A valine on one of the target's strands was the most distinctive residue of this site, with the binder's third helix gathered around its small hydrophobic side chain. The target was a peptidase M23 domain-containing protein from the Patescibacteria group, and the binder was a 64-residue helical minibinder. All structures and outcomes here were computed, so each verdict came from a predicted interface and none from an experiment.

Target sequence, possibly a single domain of the protein: MAYRHTPKLDFPLKGYAVDALDFGERGVYAGTDWGVHLGEDVLRRGGTKVYSAGRGKVVYSELHPGSKEKGNWGNVIIIAHKNPKNGKAFFSLYGHLGERFKEKGDRVEIREAIGVVGKANTPENGWWDEEHLHFSIYTGPWEGKVLPGYFKSGQKRTKLSFWKDPSNYIRKYGD

Starting binder: MSEKTRLILLMMKKVREFIRRQARKGFTAEQIDARLKKAMPDMYDVLRKDIPLLIEGQIEFVQR

Backbone model:
Amino acid sequence: MAYRHTPKLDFPLKGYAVDALDFGERGVYAGTDWGVHLGEDVLRRGGTKVYSAGRGKVVYSELHPGSKEKGNWGNVIIIAHKNPKNGKAFFSLYGHLGERFKEKGDRVEIREAIGVVGKANTPENGWWDEEHLHFSIYTGPWEGKVLPGYFKSGQKRTKLSFWKDPSNYIRKYGD
Amino acid sequence: MSEKTRLILLMMKKVREFIRRQARKGFTAEQIDARLKKAMPDMYDVLRKDIPLLIEGQIEFVQR
């Protein structure tokens, strides 16, 4: 077998393409303004395998079920990584999972299965009508708390500049 | 996911993409609203309540 270059970062789904809300777009749902989207939403049937974007350590793994009136993360995993080109810390977030295969403290490798996409209208997906993965890249400080999925002006806990376009980040740093 | 939900998501995607193209050309929110209504009258009517926020959001998006 020829020795092939293995990427250091990869997309968390097979056939990854943003086909719902993009990074930086405003989340508007039935007249509700969620603010600026901090990741990418990719439509996939519930049960679809989700993979770690890189080698790292799970720093957050919890359920945020929300309610029928207001959606939330559902199951969410956050993984700490080192940028393979510049060595700086960053974090990947995987939301709306139907099942989490990893817990805080677990180590993961690139492309390791970490969960599945959640089914629509369940607490596990956060009570969203669409079945999708929310994937985001955060380069700010880790403070031990779940990260937000949307940004509104004046937020104290985070700055929009800490959030990176996930597709661009994977392509720029993953090879 | 229901067929109705899938159709709404497809309409939202097409409308957002149209708005983004107009915003990249430098059109104002008022101009984009008028252009959208002319180009996609049926989708405009379905999404009417969301359109002001969608336009605002795409203008902000292209300015980043």

That valine was Val28, and in the starting model the binder's Asp50, Leu53 and Leu54 rested against it. Nearby, target Glu25 met binder Arg16, Arg20, Gln58 and Phe61, while target Arg26 formed salt bridges with binder Glu56 and Glu60. The binder's N-terminal end covered another patch, made of target Leu43, Asp129 and Glu130. Each substitution was made on the best design so far, called the template, and compared with it.

### Round 1: M12Q

M12Q, in the binder's first helix, was predicted to improve binding. Methionine had only grazed target Val28, whereas glutamine formed a hydrogen bond to that residue's backbone. An amide suits an exposed stretch of main chain, which probably contributed to the gain. The binder's Met1 and Ser2 also picked up contacts with target Asp129, so the benefit may not have been entirely local. This variant became the template.

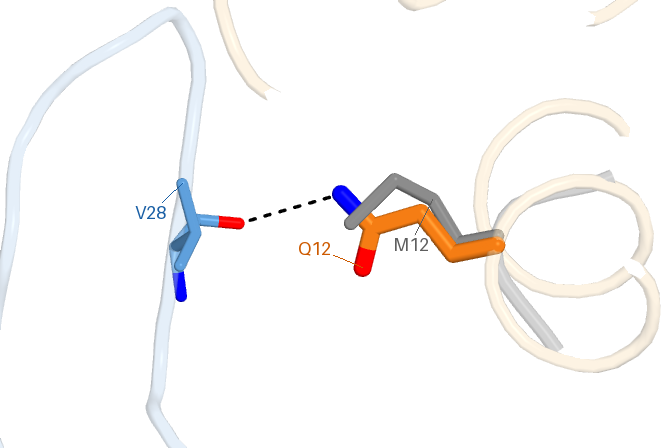
M12Q beside target Val28, with the old side chain in gray, the new one in orange and the target in blue. Here and below, any dashes link polar atoms that lie close in one sampled model; some don't hold up in repeat predictions, and the text doesn't count them.

### Round 2: M1H

With M1H, predicted binding was greatly reduced. Met1, in the binder's N-terminal loop, had lain against target Leu43, Asp129 and Glu130. The histidine variant could not be placed reliably on the target, so there were no new contacts to read. A rigid, polar ring may be a poor replacement for a flexible chain that can mould itself to a leucine. Met1 stayed.

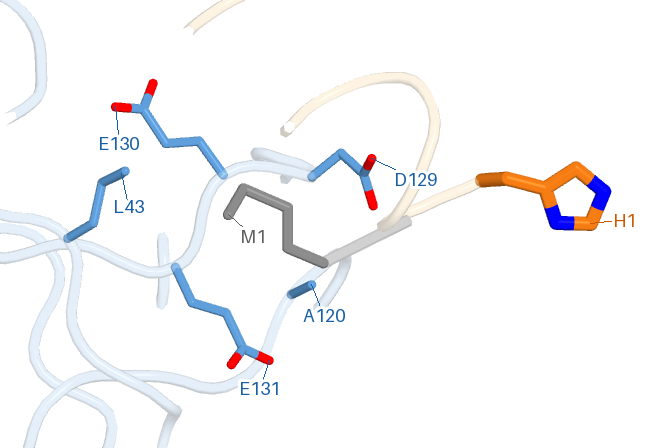
M1H overlaid on the template's pose, with target Leu43, Ala120, Asp129, Glu130 and Glu131.

### Round 3: L9V

L9V, in the first helix, was predicted to strengthen binding by a large margin. The template's leucine had leaned on target Glu130, while valine sat against target Ala20 and Leu43, more natural partners for a hydrocarbon side chain. New packing also appeared between binder Met1 and target Glu131, binder Thr5 and target Glu130, and binder Glu56 and target Arg26, although binder Asp50 lost a hydrogen bond to the backbone of target Ala30.

Changes this widespread suggest that the shorter side chain let the whole binder settle into a better fit. Val9 was carried forward alongside Gln12.

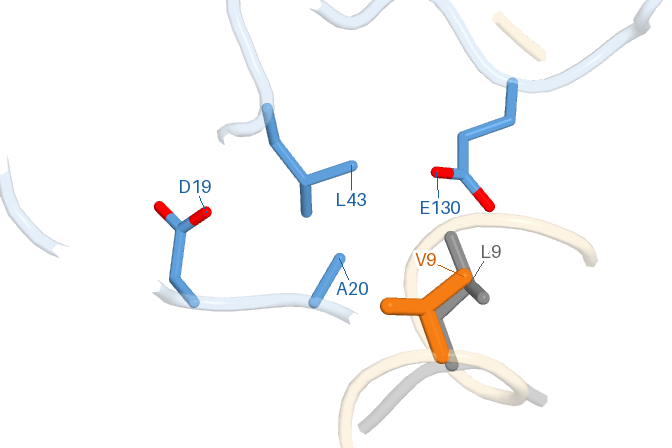
L9V among target Asp19, Ala20, Leu43 and Glu130.

### Round 4: D50N

The D50N variant was far inferior by the score. Asp50, in the binder's third helix, had touched target Val28 and hydrogen-bonded to the backbone of target Gly31. With asparagine, no dependable binding mode emerged. The two side chains are nearly the same size, so the likely issue was chemistry: a charged carboxylate accepts hydrogen bonds from backbone NH groups more strongly than a neutral amide does. The template kept Asp50.

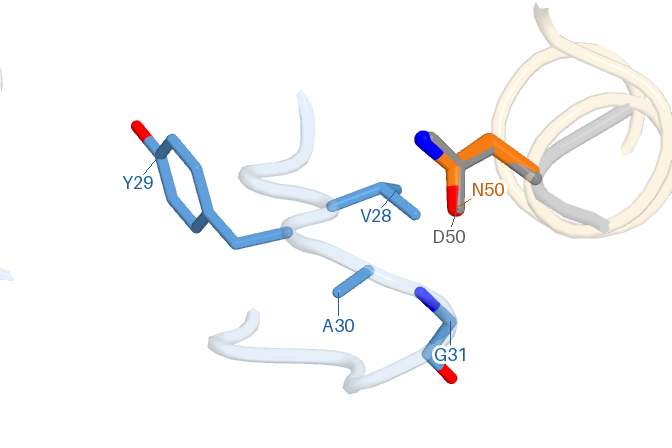
D50N superimposed on the template's pose, next to target Val28, Tyr29, Ala30 and Gly31.

### Round 5: G57W

G57W was predicted to impair binding severely. Gly57 sat in the binder's third helix, in only faint contact with target Arg26, and the tryptophan variant had no trustworthy placement. A glycine with little contact can look like a vacancy, but it may mark a spot where the helix passes too close to the target to fit a large side chain. The substitution was dropped.

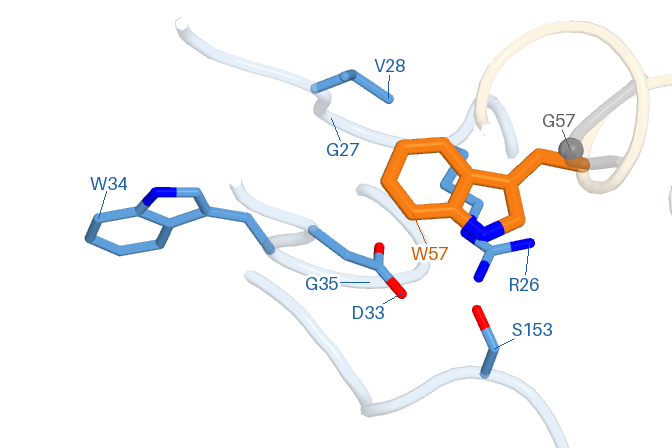
G57W laid onto the template's pose, with target residues including Arg26, Gly27, Val28 and Asp33.

### Round 6: D50S

Predicted binding fell sharply with D50S. Where aspartate had engaged target Val28 and the Gly31 backbone, serine left the binder's position uncertain. A hydroxyl can form hydrogen bonds, but serine is shorter and uncharged. Taken with the asparagine result, this suggested that polarity alone was not enough and that the carboxylate itself mattered. Asp50 was retained.

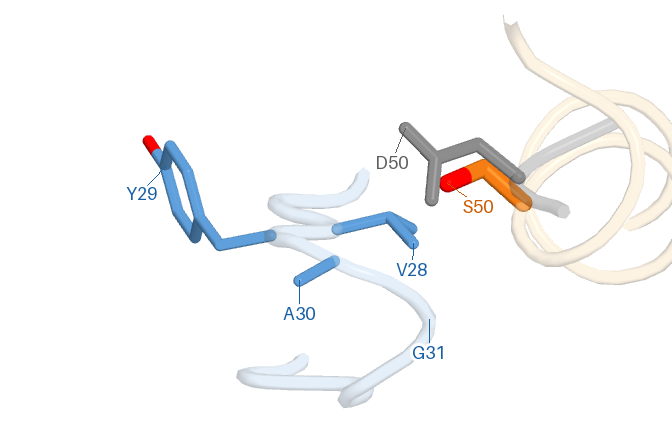
D50S with target Val28, Tyr29, Ala30 and Gly31.

### Round 7: K49P

K49P left predicted binding essentially unchanged. Lys49, in the binder's third helix, had just brushed target Ala30 and Gly31, and proline brushed only Gly31. A close approach between like charges, binder Arg64 and target Arg157, disappeared without evident benefit. Proline often disrupts helices, yet it was tolerated here, perhaps because this position contributed so little to the interface. With no clear gain, the template kept its lysine.

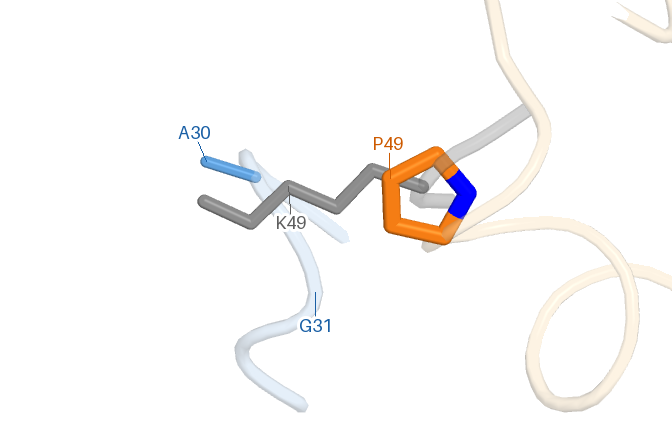
K49P near target Ala30 and Gly31.

### Round 8: R16I

R16I was predicted to weaken binding drastically. From the binder's first helix, Arg16 had hydrogen-bonded to the backbone of target Ala20, lain along target Leu21 and Glu25, and formed a salt bridge with that glutamate. The isoleucine variant gave no convincing complex. Isoleucine offers hydrophobic surface but lacks arginine's reach, charge and hydrogen-bond donors, any of which could have mattered. The template stood.

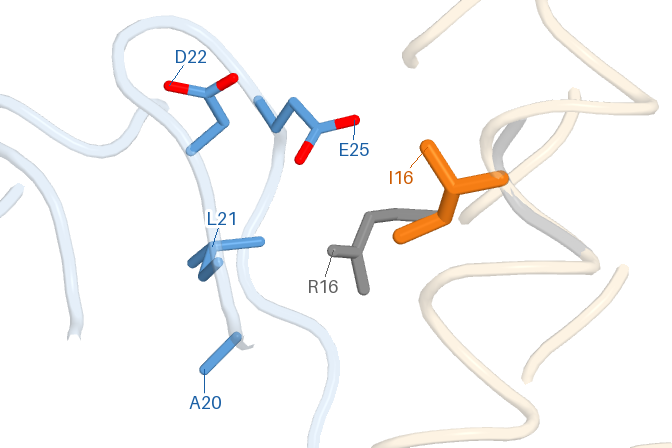
R16I placed on the template's pose, with target Ala20, Leu21, Asp22 and Glu25.

### Round 9: F61S

F61S reduced predicted binding. The ring of Phe61, late in the binder's third helix, had covered target Gly24 and Glu25, whereas serine hardly reached Gly24. Glycine leaves the backbone open for a flat ring to lie on, and losing that cover was a plausible cause. The salt bridge from binder Arg20 to target Glu25 also went, as did the close approach of binder Arg64 to target Arg157. Phe61 was kept.

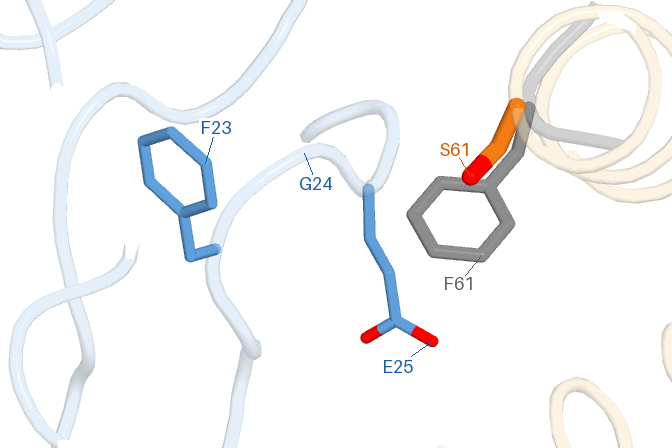
F61S beside target Phe23, Gly24 and Glu25.

### Round 10: R16E

By the score, R16E was far inferior to the template. Arginine's contacts with target Ala20, Leu21 and Glu25 gave way to a complex too uncertain to interpret. A negative charge near target Glu25 would be expected to be repelled. However, neutral isoleucine had also fared very poorly, so the loss of arginine may have been enough by itself. The substitution was not adopted.

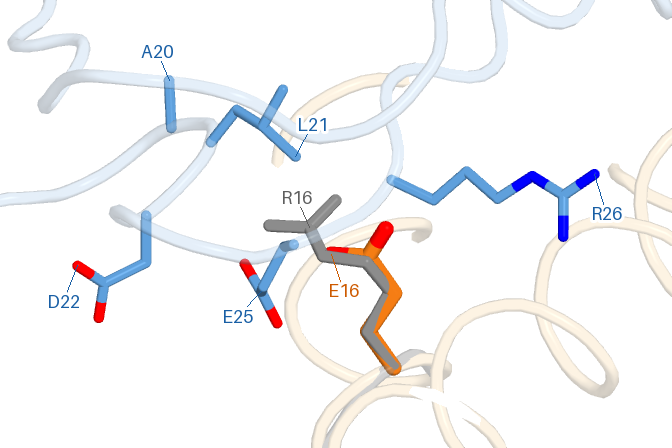
R16E overlaid on the template's pose, with target Ala20, Leu21, Asp22, Glu25 and Arg26.

### Round 11: Q12Y

Q12Y was predicted to weaken binding. Glutamine's hydrogen bond to the target Val28 backbone was replaced by tyrosine packing against target Tyr29 and bonding to the Ala30 backbone. Binder Asp50 also regained its bond to target Ala30, but packing was lost between binder Leu53 and target Asp33, and between binder Glu56 and target Arg26.

The larger ring seems to have won local contacts at the expense of the third helix's fit, a good reason to inspect the whole interface after any substitution. Gln12 remained.

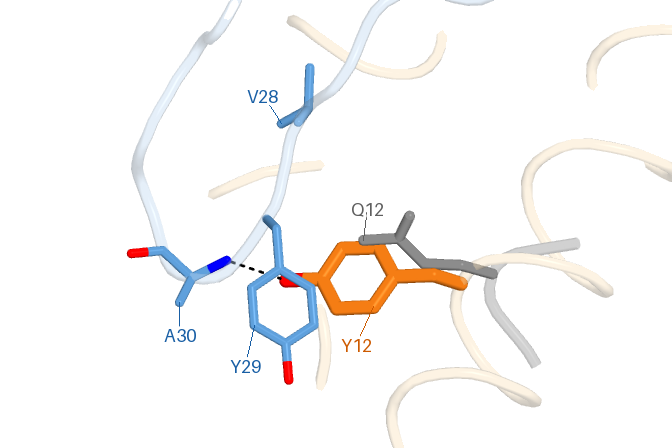
Q12Y alongside target Val28, Tyr29 and Ala30.

### Round 12: Q58K

A large drop in predicted binding followed Q58K. Gln58, in the binder's third helix, had hydrogen-bonded to target Glu25, and the lysine variant could not be positioned with confidence. Lysine might have been expected to pair with the glutamate, and the contacts did not explain the result. One possibility was crowding of positive charge, since binder Arg16 and Arg20 already shared that partner. The template kept Gln58.

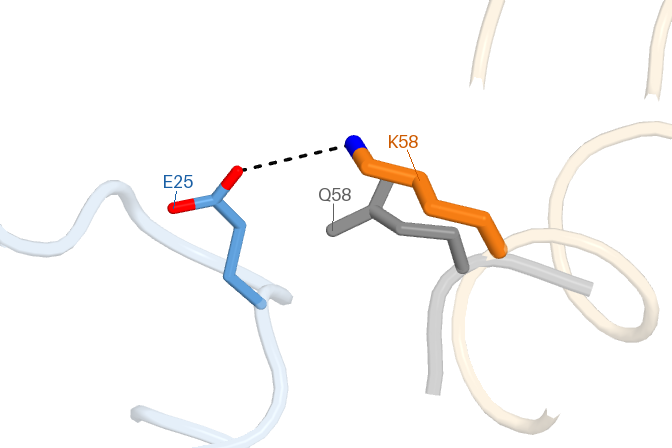
Q58K and target Glu25.

### Round 13: M1R

M1R was predicted to impair binding heavily. In this template, binder Met1 nestled against target Leu43, Asp129, Glu130 and Glu131, and its backbone hydrogen-bonded to Glu131. Arginine yielded no reliable arrangement despite those acidic neighbours. Together with the histidine result, this implied that methionine's nonpolar fit counted for more than charge matching. Met1 stayed in place.

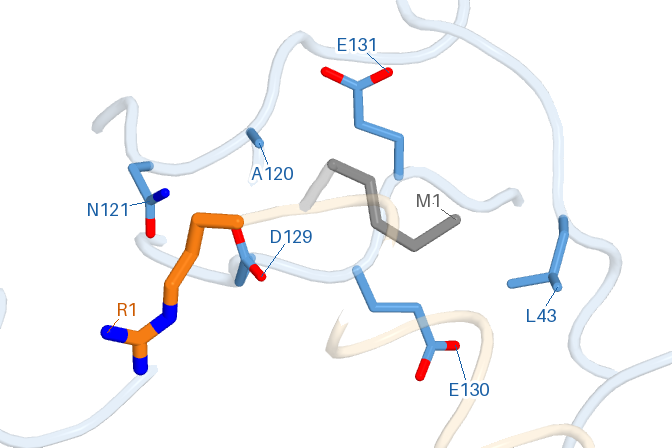
M1R superimposed on the template's pose, with target residues including Leu43, Asp129, Glu130 and Glu131.

### Round 14: R20A

Predicted binding was improved by R20A. Arg20, in the binder's first helix, had formed a salt bridge with target Glu25, while the alanine made no consistent contact with the target. Around it, binder Arg16 gave up the target's Ala20 backbone and Leu21 and bonded to the backbone of target Arg26. Binder Gln58 gained packing against target Glu25, and binder Val9 lost touch with target Leu43.

The gain was therefore probably indirect, with the removal of a long, charged side chain letting others rearrange around Glu25. This variant became the template.

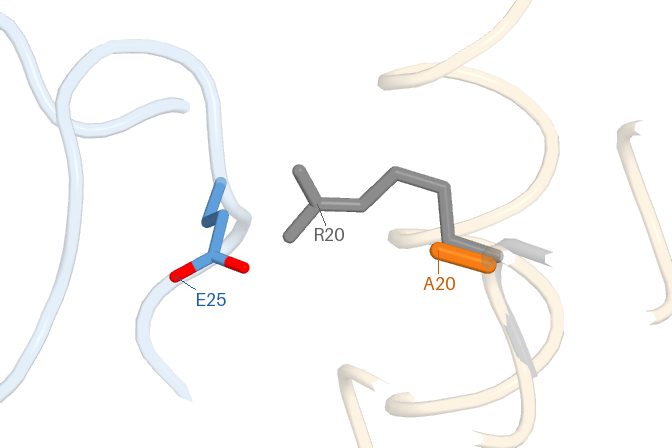
R20A and target Glu25.

### Round 15: G57Q

G57Q greatly reduced predicted binding. Glycine had only skimmed target Arg26, and with glutamine the binder's placement became unreliable. Glutamine is flexible, polar and smaller than tryptophan, so their shared outcome pointed to a lack of room more than to any particular chemistry. Smaller replacements such as alanine were not tried. Gly57 was retained.

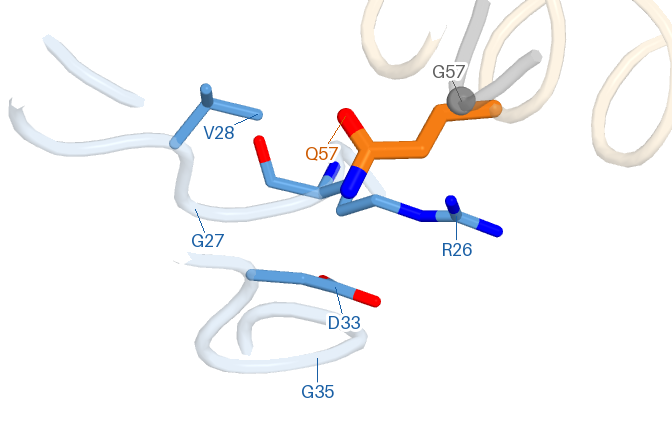
G57Q laid onto the template's pose, with target Arg26, Gly27, Val28, Asp33 and Gly35.

### Round 16: R16W

R16W was predicted to weaken binding severely. Binder Arg16 had by now been hydrogen-bonding to the backbone of target Arg26, and tryptophan produced no credible complex. Its rigid ring has a hydrogen-bond donor but presumably could not deliver it as arginine's long, flexible chain did. That reading also fitted isoleucine and glutamate, neither of which offers a side-chain donor. Arg16 was kept.

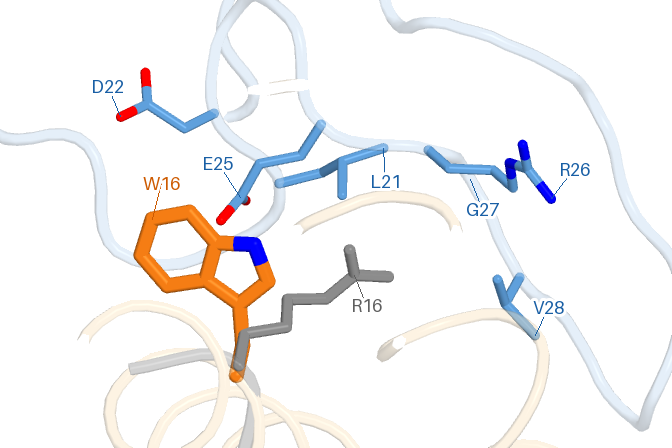
R16W placed on the template's pose, with target residues including Leu21, Glu25, Arg26 and Val28.

The best design overall was the template from round 14, which carried M12Q, L9V and R20A. It was far superior to the starting binder by the score, and its interface was predicted with confidence.

Final binder: MSEKTRLIVLMQKKVREFIARQARKGFTAEQIDARLKKAMPDMYDVLRKDIPLLIEGQIEFVQR

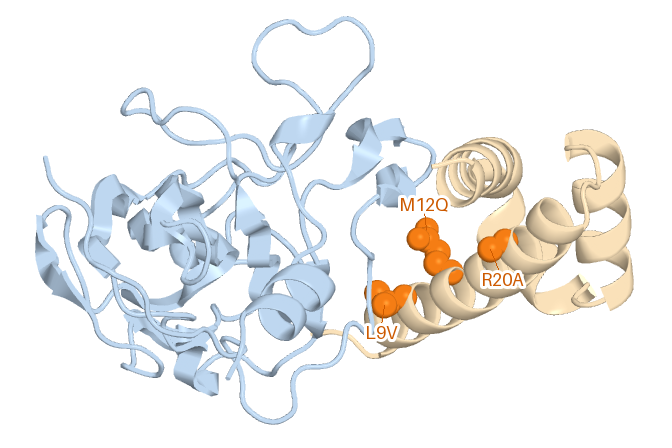
The whole final complex, with the target in pale blue, the binder in pale orange and the side chains that differ from the start as orange spheres.

For this target, the predictions favored binder side chains that hydrogen-bond to exposed backbone: Gln12 to target Val28, Arg16 to target Arg26, and Asp50 to target Gly31. They also favored well-sized nonpolar groups, with a flexible methionine at binder position 1, a compact valine at 9 and an aromatic ring at 61. Position 57 did best as glycine, and 58 as a neutral amide facing target Glu25. In the final model, binder Leu53 and Leu54 covered target Val28, Glu56 and Glu60 paired with target Arg26, and Ser2 and Thr5 bonded to target Asp129, though none of these was varied.

The predictions argued against bulk at binder positions 12 and 57, against giving up the arginine at 16 or the carboxylate at 50, and against choosing a positive residue merely because an acid lay nearby. Arginine at 1 and lysine at 58 both greatly reduced predicted binding, and at 20 a plain alanine was preferred to a salt bridge.